# Nanobody mutations at the arsenate reductase interface

The target is a bacterial arsenate reductase, or possibly one domain of it. The binding site combines strand, helix and loop residues into a largely hydrophobic surface with several charged side chains.

Target sequence: MRVGEEVSAGKVKIGAEEALELARSVSKILVARGKKLVEFDMRRSPPPDDELLGLILGRSGTLRAPAIRTGKTLLVGFNEEAYRRVFG

Starting nanobody (VHH): QVQLVESGGGMVQPGGSLRLSCAASGFTFSDSIMSWVRRAPGKGPEWVSTIGLDSSETYYADSVKGRFTISRDNAKNTLYLQMNSLKPEDTALYYCARLPSPYSPDDGGPHWGQGTQVTVSS

Every structure and outcome here comes from prediction, and no affinity has been measured. Numbering is sequential along each chain and follows no antibody scheme.

In the starting model, the binder's framework Trp47 lies against target Phe78, Glu80, Tyr83, Arg84 and Phe87. Binder Ser35, Val37, Leu99, Pro110 and Trp112 also gather around target Phe87. Each design is compared with the baseline, the best design so far.

## CDR3 and the edge of the site

Design 1 mutates tyrosine 103 to leucine in CDR3, and predicted affinity is about the same. The tyrosine hydrogen-bonds to the backbone of target Val12 and rests against Val12, Lys13 and Ile14. Leucine has no hydroxyl and keeps only Ile14, while binder Ser35 loses target Phe87. The contacts do not explain why these losses cost so little. The baseline stays.

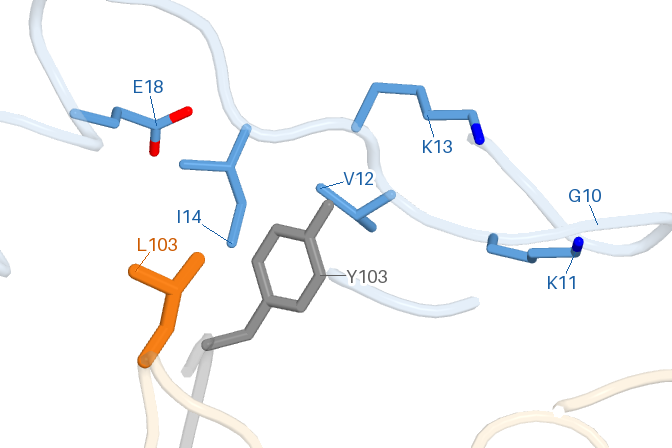
Tyrosine 103 to leucine near target Val12 and Ile14, with the old side chain gray, the new one orange and target residues blue. Each close-up shows one of several predicted models, with close polar atoms joined by dashes; a bond that most other predictions lack is treated as absent in the text.

Design 2 combines leucine 53 to proline in CDR2 with aspartate 106 to glutamate in CDR3. The pair is computed to be neutral and is not kept. Pro53 meets target Gly10 and Lys11, where leucine has no lasting contact, but Glu106 loses the aspartate's hydrogen bond to the backbone of target Gly71. Gain and loss may cancel.

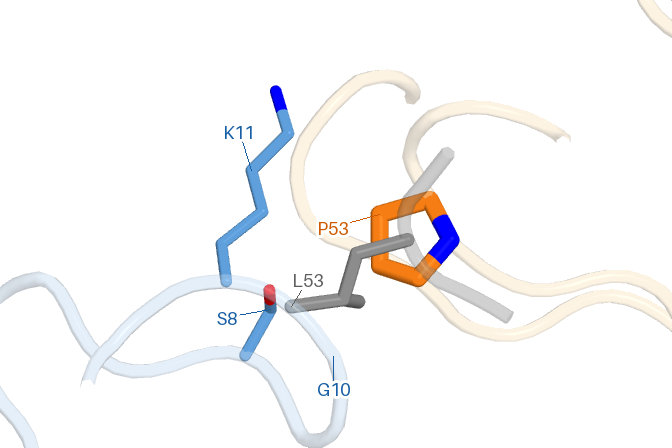
Leucine 53 to proline beside target Gly10 and Lys11.

## The hydrophobic patch and CDR1

Design 3 changes threonine 50 to valine and tyrosine 59 to leucine in CDR2, plus leucine 99 to phenylalanine in CDR3. Predicted affinity is lower. Position 50 trades target Tyr83 for Pro66 and Phe78, while the other mutated positions keep their partners. The pose shifts: despite new contacts elsewhere, binder Ser35 and Val37 leave target Phe87, and binder Glu46 loses its salt bridge to target Arg84. Shape may matter more here than added hydrophobicity.

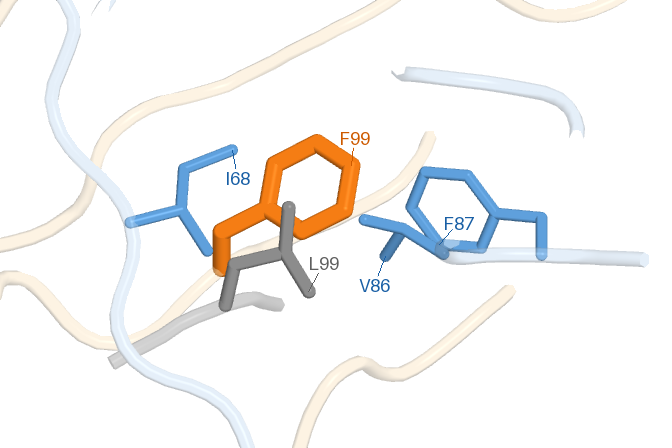
Leucine 99 to phenylalanine with target Ile68, Val86 and Phe87.

Design 4, aspartate 31 to glutamate in CDR1, leaves predicted affinity essentially unchanged. A salt bridge with target Lys11 gives way to contact with Gly10, suggesting that this charge pair contributes little.

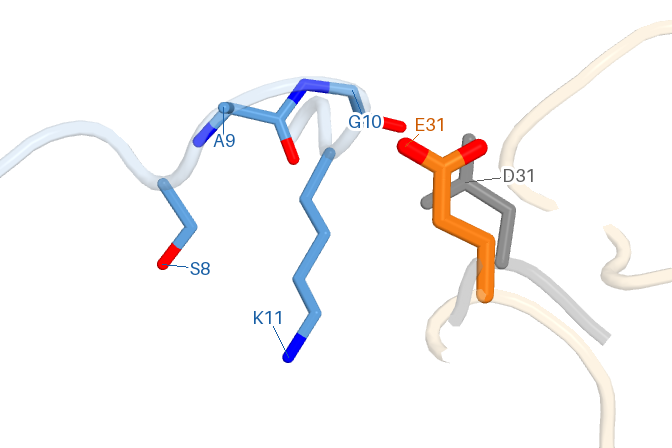
Aspartate 31 to glutamate near target Gly10 and Lys11.

Design 5 takes aspartate 31 to tyrosine and aspartate 106 to asparagine, and is computed to be neutral. Tyr31 lies against target Ala9 and Gly10 in place of the Lys11 salt bridge, and Asn106 loses the hydrogen bond to target Gly71. Neither aspartate appears essential. The starting nanobody remains the baseline.

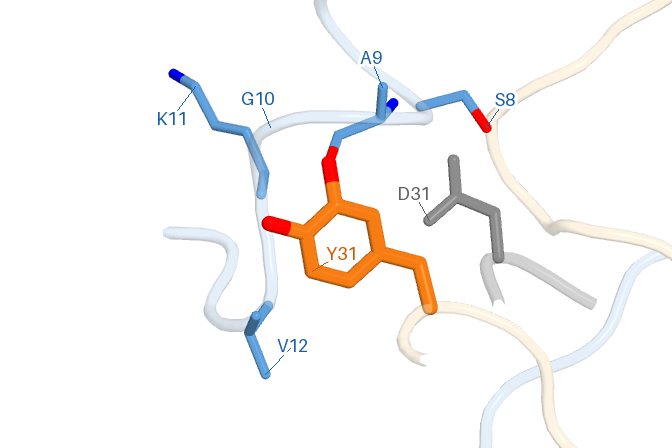
Aspartate 31 to tyrosine near target Ala9, Gly10 and Lys11.

Design 6 mutates isoleucine 33 to tryptophan in CDR1, threonine 50 to isoleucine in CDR2 and glycine 109 to asparagine in CDR3. The combination is computed to be unfavorable. Position 33 moves from target Ile68 to Ala65 and Pro66, Ile50 adds target Phe78 to Tyr83, and position 109 loses a faint contact with target Thr70. The binder shifts, possibly to accommodate the bulky indole, bringing its Pro45 to target Gly88 and breaking its Glu46 salt bridge.

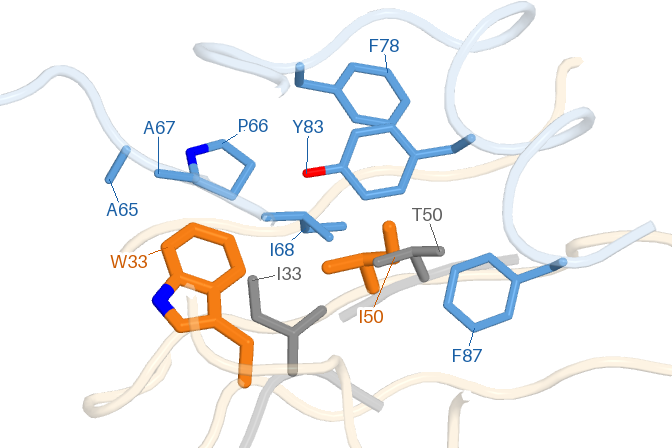
Isoleucine 33 to tryptophan and threonine 50 to isoleucine, with target Pro66, Ile68, Phe78 and Tyr83.

Design 7 changes serine 35 to phenylalanine in CDR1. Predicted affinity is higher, making this the baseline. Serine touches only target Phe87, whereas the phenyl ring also reaches Tyr83. Fuller packing against these aromatic helix residues probably supplies the gain, which comes despite the loss of the salt bridge between binder Glu46 and target Arg84.

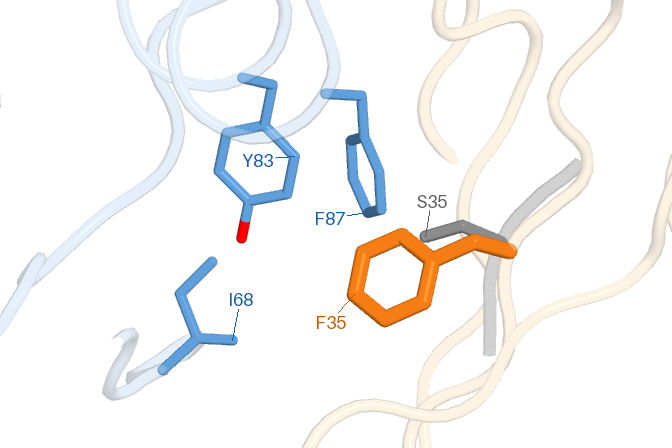
Serine 35 to phenylalanine with target Ile68, Tyr83 and Phe87.

## CDR3 and neighboring loops

Design 8 carries leucine 53 to phenylalanine in CDR2, with proline 102 to valine and tyrosine 103 to serine in CDR3. It is computed to be unfavorable. Phe53 turns a glancing contact with target Lys11 into packing against Gly10 and Lys11. However, Val102 loses target Leu22 while keeping Ala67 and Ile68, and Ser103 loses target Ile14. Reduced hydrophobic coverage by CDR3 is a plausible cause.

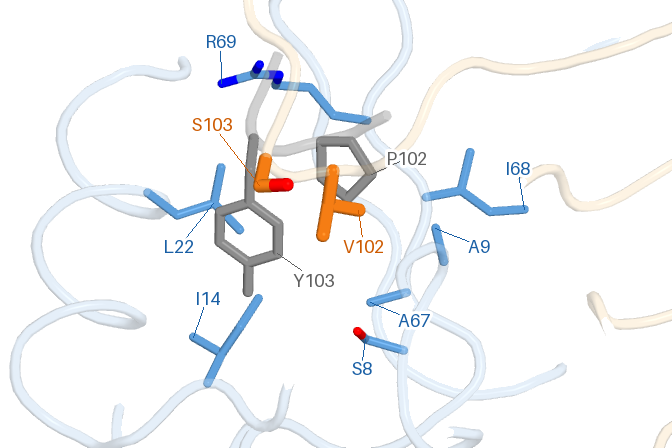
Proline 102 to valine and tyrosine 103 to serine, with target Ile14, Leu22, Ala67 and Ile68.

Design 9 mutates serine 30 to tryptophan in CDR1 and serine 101 to lysine in CDR3, and predicted affinity is far lower. Neither serine contacts the target consistently, and the variant cannot be placed reliably, so contacts offer no explanation.

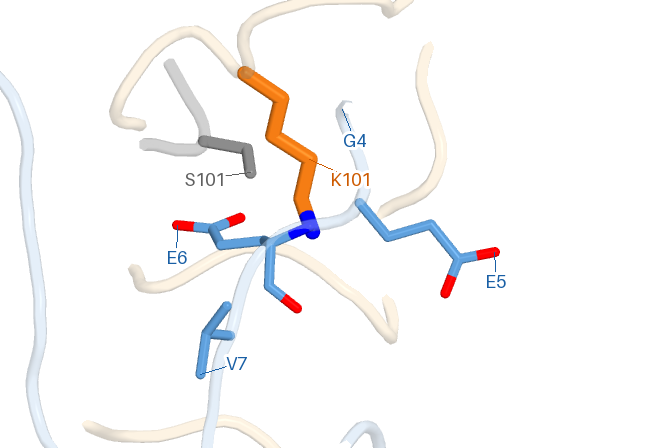
Serine 101 to lysine, overlaid on the baseline pose near target Glu5 and Glu6.

Design 10 combines serine 32 to arginine in CDR1 with leucine 99 to valine and proline 102 to tyrosine. The set is computed to be strongly unfavorable. In the baseline, Ser32 has no regular partner, Leu99 grazes target Ile68, Val86 and Phe87, and Pro102 sits against target Leu22, Ala67 and Ile68. Losing the rigid proline may reshape CDR3, but the variant's binding geometry is too uncertain to tell.

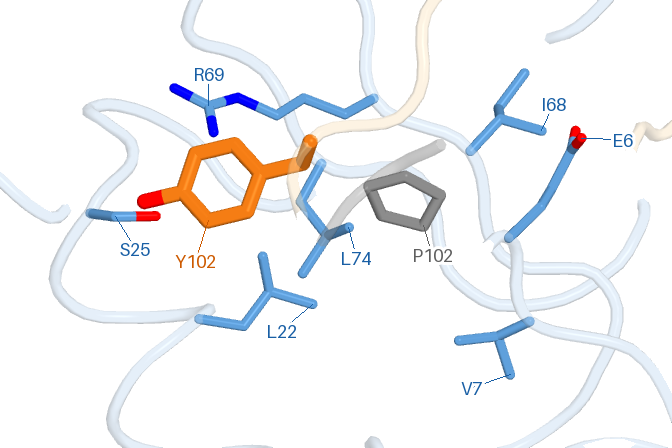
Proline 102 to tyrosine, overlaid on the baseline pose near target Leu22, Ile68 and Arg69.

With tyrosine 103 to leucine and serine 104 to aspartate, design 11 has much lower predicted affinity. Baseline Tyr103 touches target Ile14, and Ser104 has no stable contact. No dependable pose emerges. Since Leu103 alone is neutral in design 1, suspicion falls on the aspartate or the combination, although the baseline now differs.

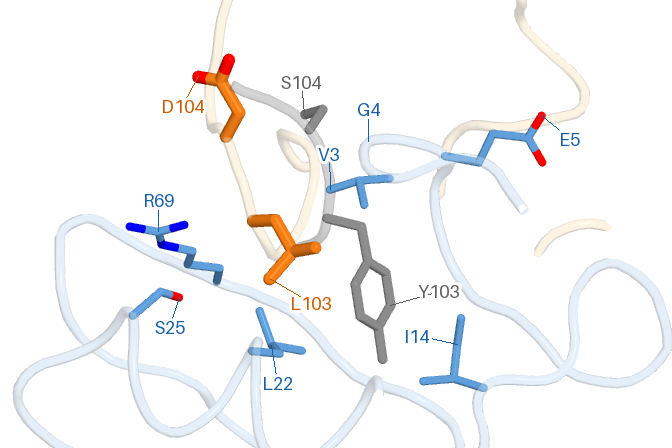
Tyrosine 103 to leucine and serine 104 to aspartate, overlaid on the baseline pose near target Ile14, Leu22 and Arg69.

Design 12 changes leucine 53 to tyrosine and tyrosine 103 to histidine, and predicted affinity falls sharply. In the baseline, Leu53 brushes target Lys11 and Tyr103 meets Ile14. The more polar histidine may suit that isoleucine poorly, but there is no trustworthy model of the new contacts.

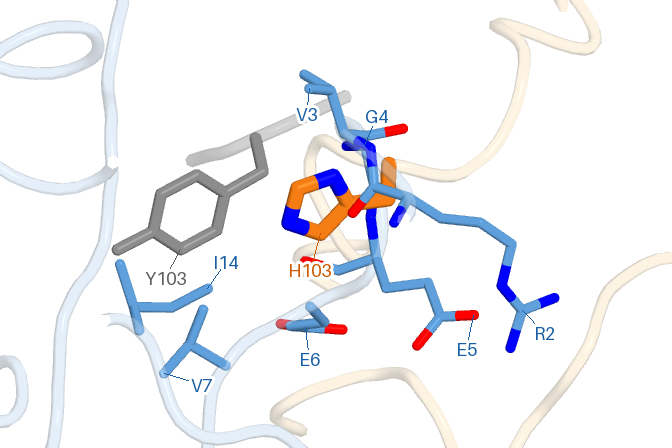
Tyrosine 103 to histidine, overlaid on the baseline pose near target Val7 and Ile14.

Design 13, leucine 99 to isoleucine with serine 101 to methionine, is computed to be highly unfavorable. Only Leu99's light contacts with target Ile68, Val86 and Phe87 are directly at stake, and the variant's placement is unresolved. Branching near the backbone or added bulk might disturb CDR3.

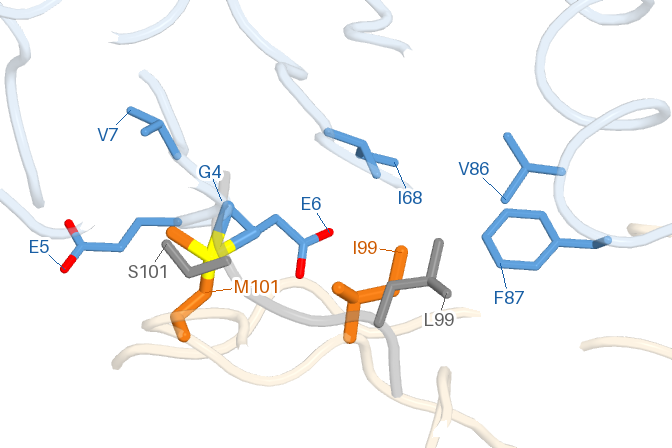
Leucine 99 to isoleucine and serine 101 to methionine, with target Glu6, Ile68 and Phe87.

Design 14 mutates tyrosine 59 to leucine and serine 104 to asparagine. Predicted affinity is far lower. The Tyr59 ring covers target Pro66 and Phe78, while Ser104 has no settled partner. Leucine may replace that flat surface poorly, as design 3 also allows, but the pose is uncertain and neither design isolates it.

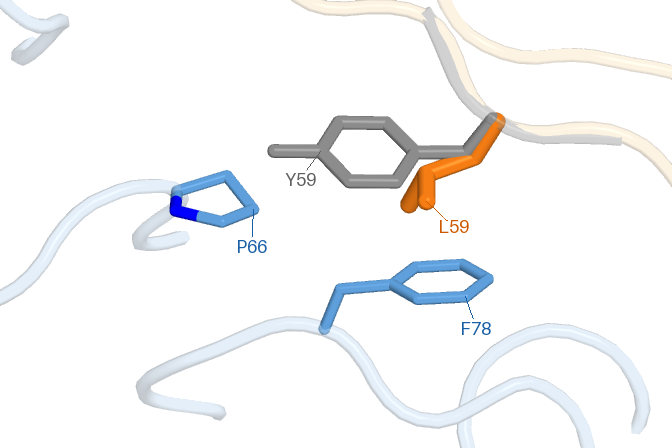
Tyrosine 59 to leucine, overlaid on the baseline pose beside target Pro66 and Phe78.

Design 15 takes serine 101 to asparagine and serine 104 to histidine, a pair computed to be strongly unfavorable. Neither serine holds a persistent contact, and the variant has no reliable placement. Every design that enlarges either serine fares badly, so small residues may support the loop's shape. Design 7 remains the baseline.

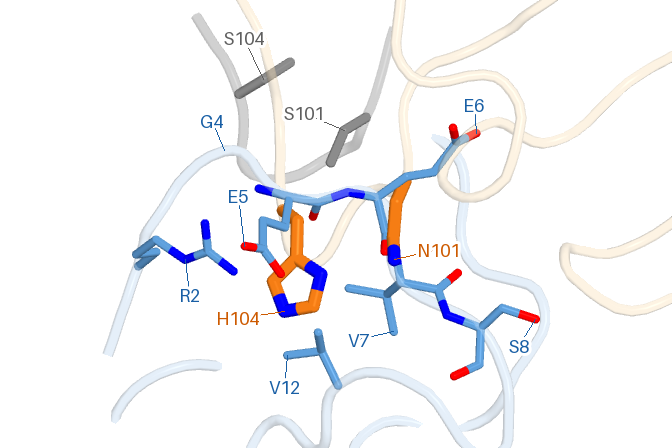
Serine 101 to asparagine and serine 104 to histidine, overlaid on the baseline pose near target Glu5, Glu6 and Val7.

## Around the target strand

Design 16 mutates glycine 52 to phenylalanine in CDR2 and tyrosine 103 to leucine. It is computed to be favorable, and both mutations join the baseline. Where glycine offers no side chain, Phe52 covers target Pro66 and Ile68. Leu103 keeps target Ile14 and adds Leu22. Elsewhere, binder Leu99 reaches target Thr70, binder Pro102 gains a backbone hydrogen bond to target Arg69, and the Glu46 salt bridge returns. Broader hydrophobic packing probably helps, although neither mutation is tested alone on this baseline.

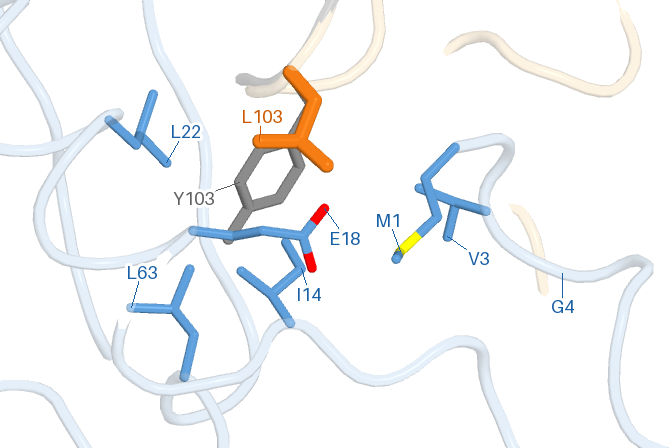
Tyrosine 103 to leucine with target Ile14, Glu18 and Leu22.

Design 17 changes methionine 34 to phenylalanine and phenylalanine 35 to serine in CDR1, plus aspartate 106 to glutamate. Predicted affinity is higher, and all three are kept. Position 34 has no sustained target contact before or after, so any effect is probably indirect. The restored Ser35 keeps target Phe87 but gives up Ile68 and Tyr83. Glu106 makes a backbone hydrogen bond to target Arg69, which aspartate only grazes. Binder Trp47 and Leu99 regain target Arg84 and Phe87, respectively. With Phe52 present, a ring at 35 may be dispensable, but the mutations' effects cannot be separated.

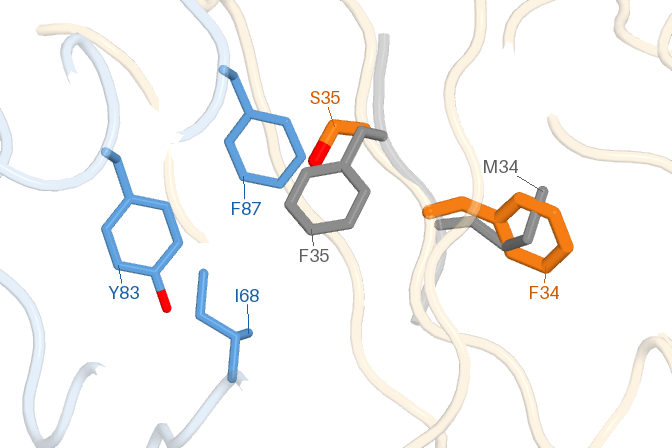
Phenylalanine 35 to serine and methionine 34 to phenylalanine, with target Ile68, Tyr83 and Phe87.

## The whole interface

Design 17 is the best overall, with far higher predicted affinity than the start and an interface modelled with moderate confidence. It differs from the starting nanobody by Phe34, Phe52, Leu103 and Glu106.

Final sequence: QVQLVESGGGMVQPGGSLRLSCAASGFTFSDSIFSWVRRAPGKGPEWVSTIFLDSSETYYADSVKGRFTISRDNAKNTLYLQMNSLKPEDTALYYCARLPSPLSPEDGGPHWGQGTQVTVSS

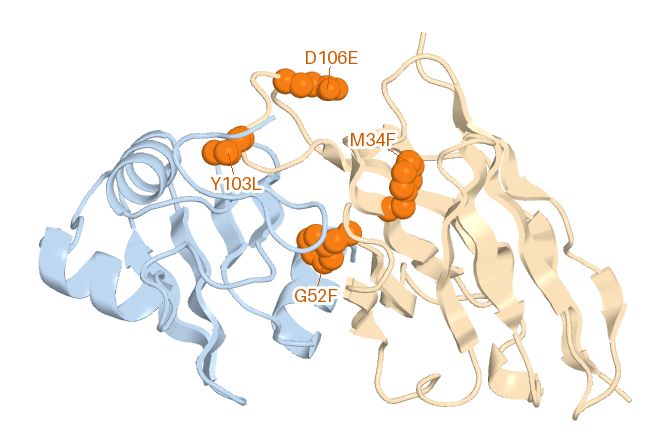
The final complex, with the target pale blue, the binder pale orange and side chains that differ from the start as orange spheres.

The predictions favor broad hydrophobic coverage of target Pro66, Ile68, Phe78, Tyr83 and Phe87. The binder supplies this through aromatic rings at 47, 52 and 59, supported by aliphatic Ile33, Val37 and Leu99 and the compact Thr50. The preferred size at 35 appears to depend on its neighbors.

In CDR3, they favor proline at 102, a hydrophobic side chain at 103 against target Ile14, and small serines at 101 and 104. The final loop makes backbone hydrogen bonds from Pro102, Ser104 and Glu106 to target Arg69 and from Gly108 to target Gly71, while binder Asp107 forms a salt bridge with Arg69. Charge pairing with target Lys11 seems optional.

The changes to avoid, all seen only in combinations, are enlarging binder 101 or 104, replacing Pro102 or Tyr59, putting serine or histidine at 103, and repacking 33, 50 and 99 in ways that shift the pose.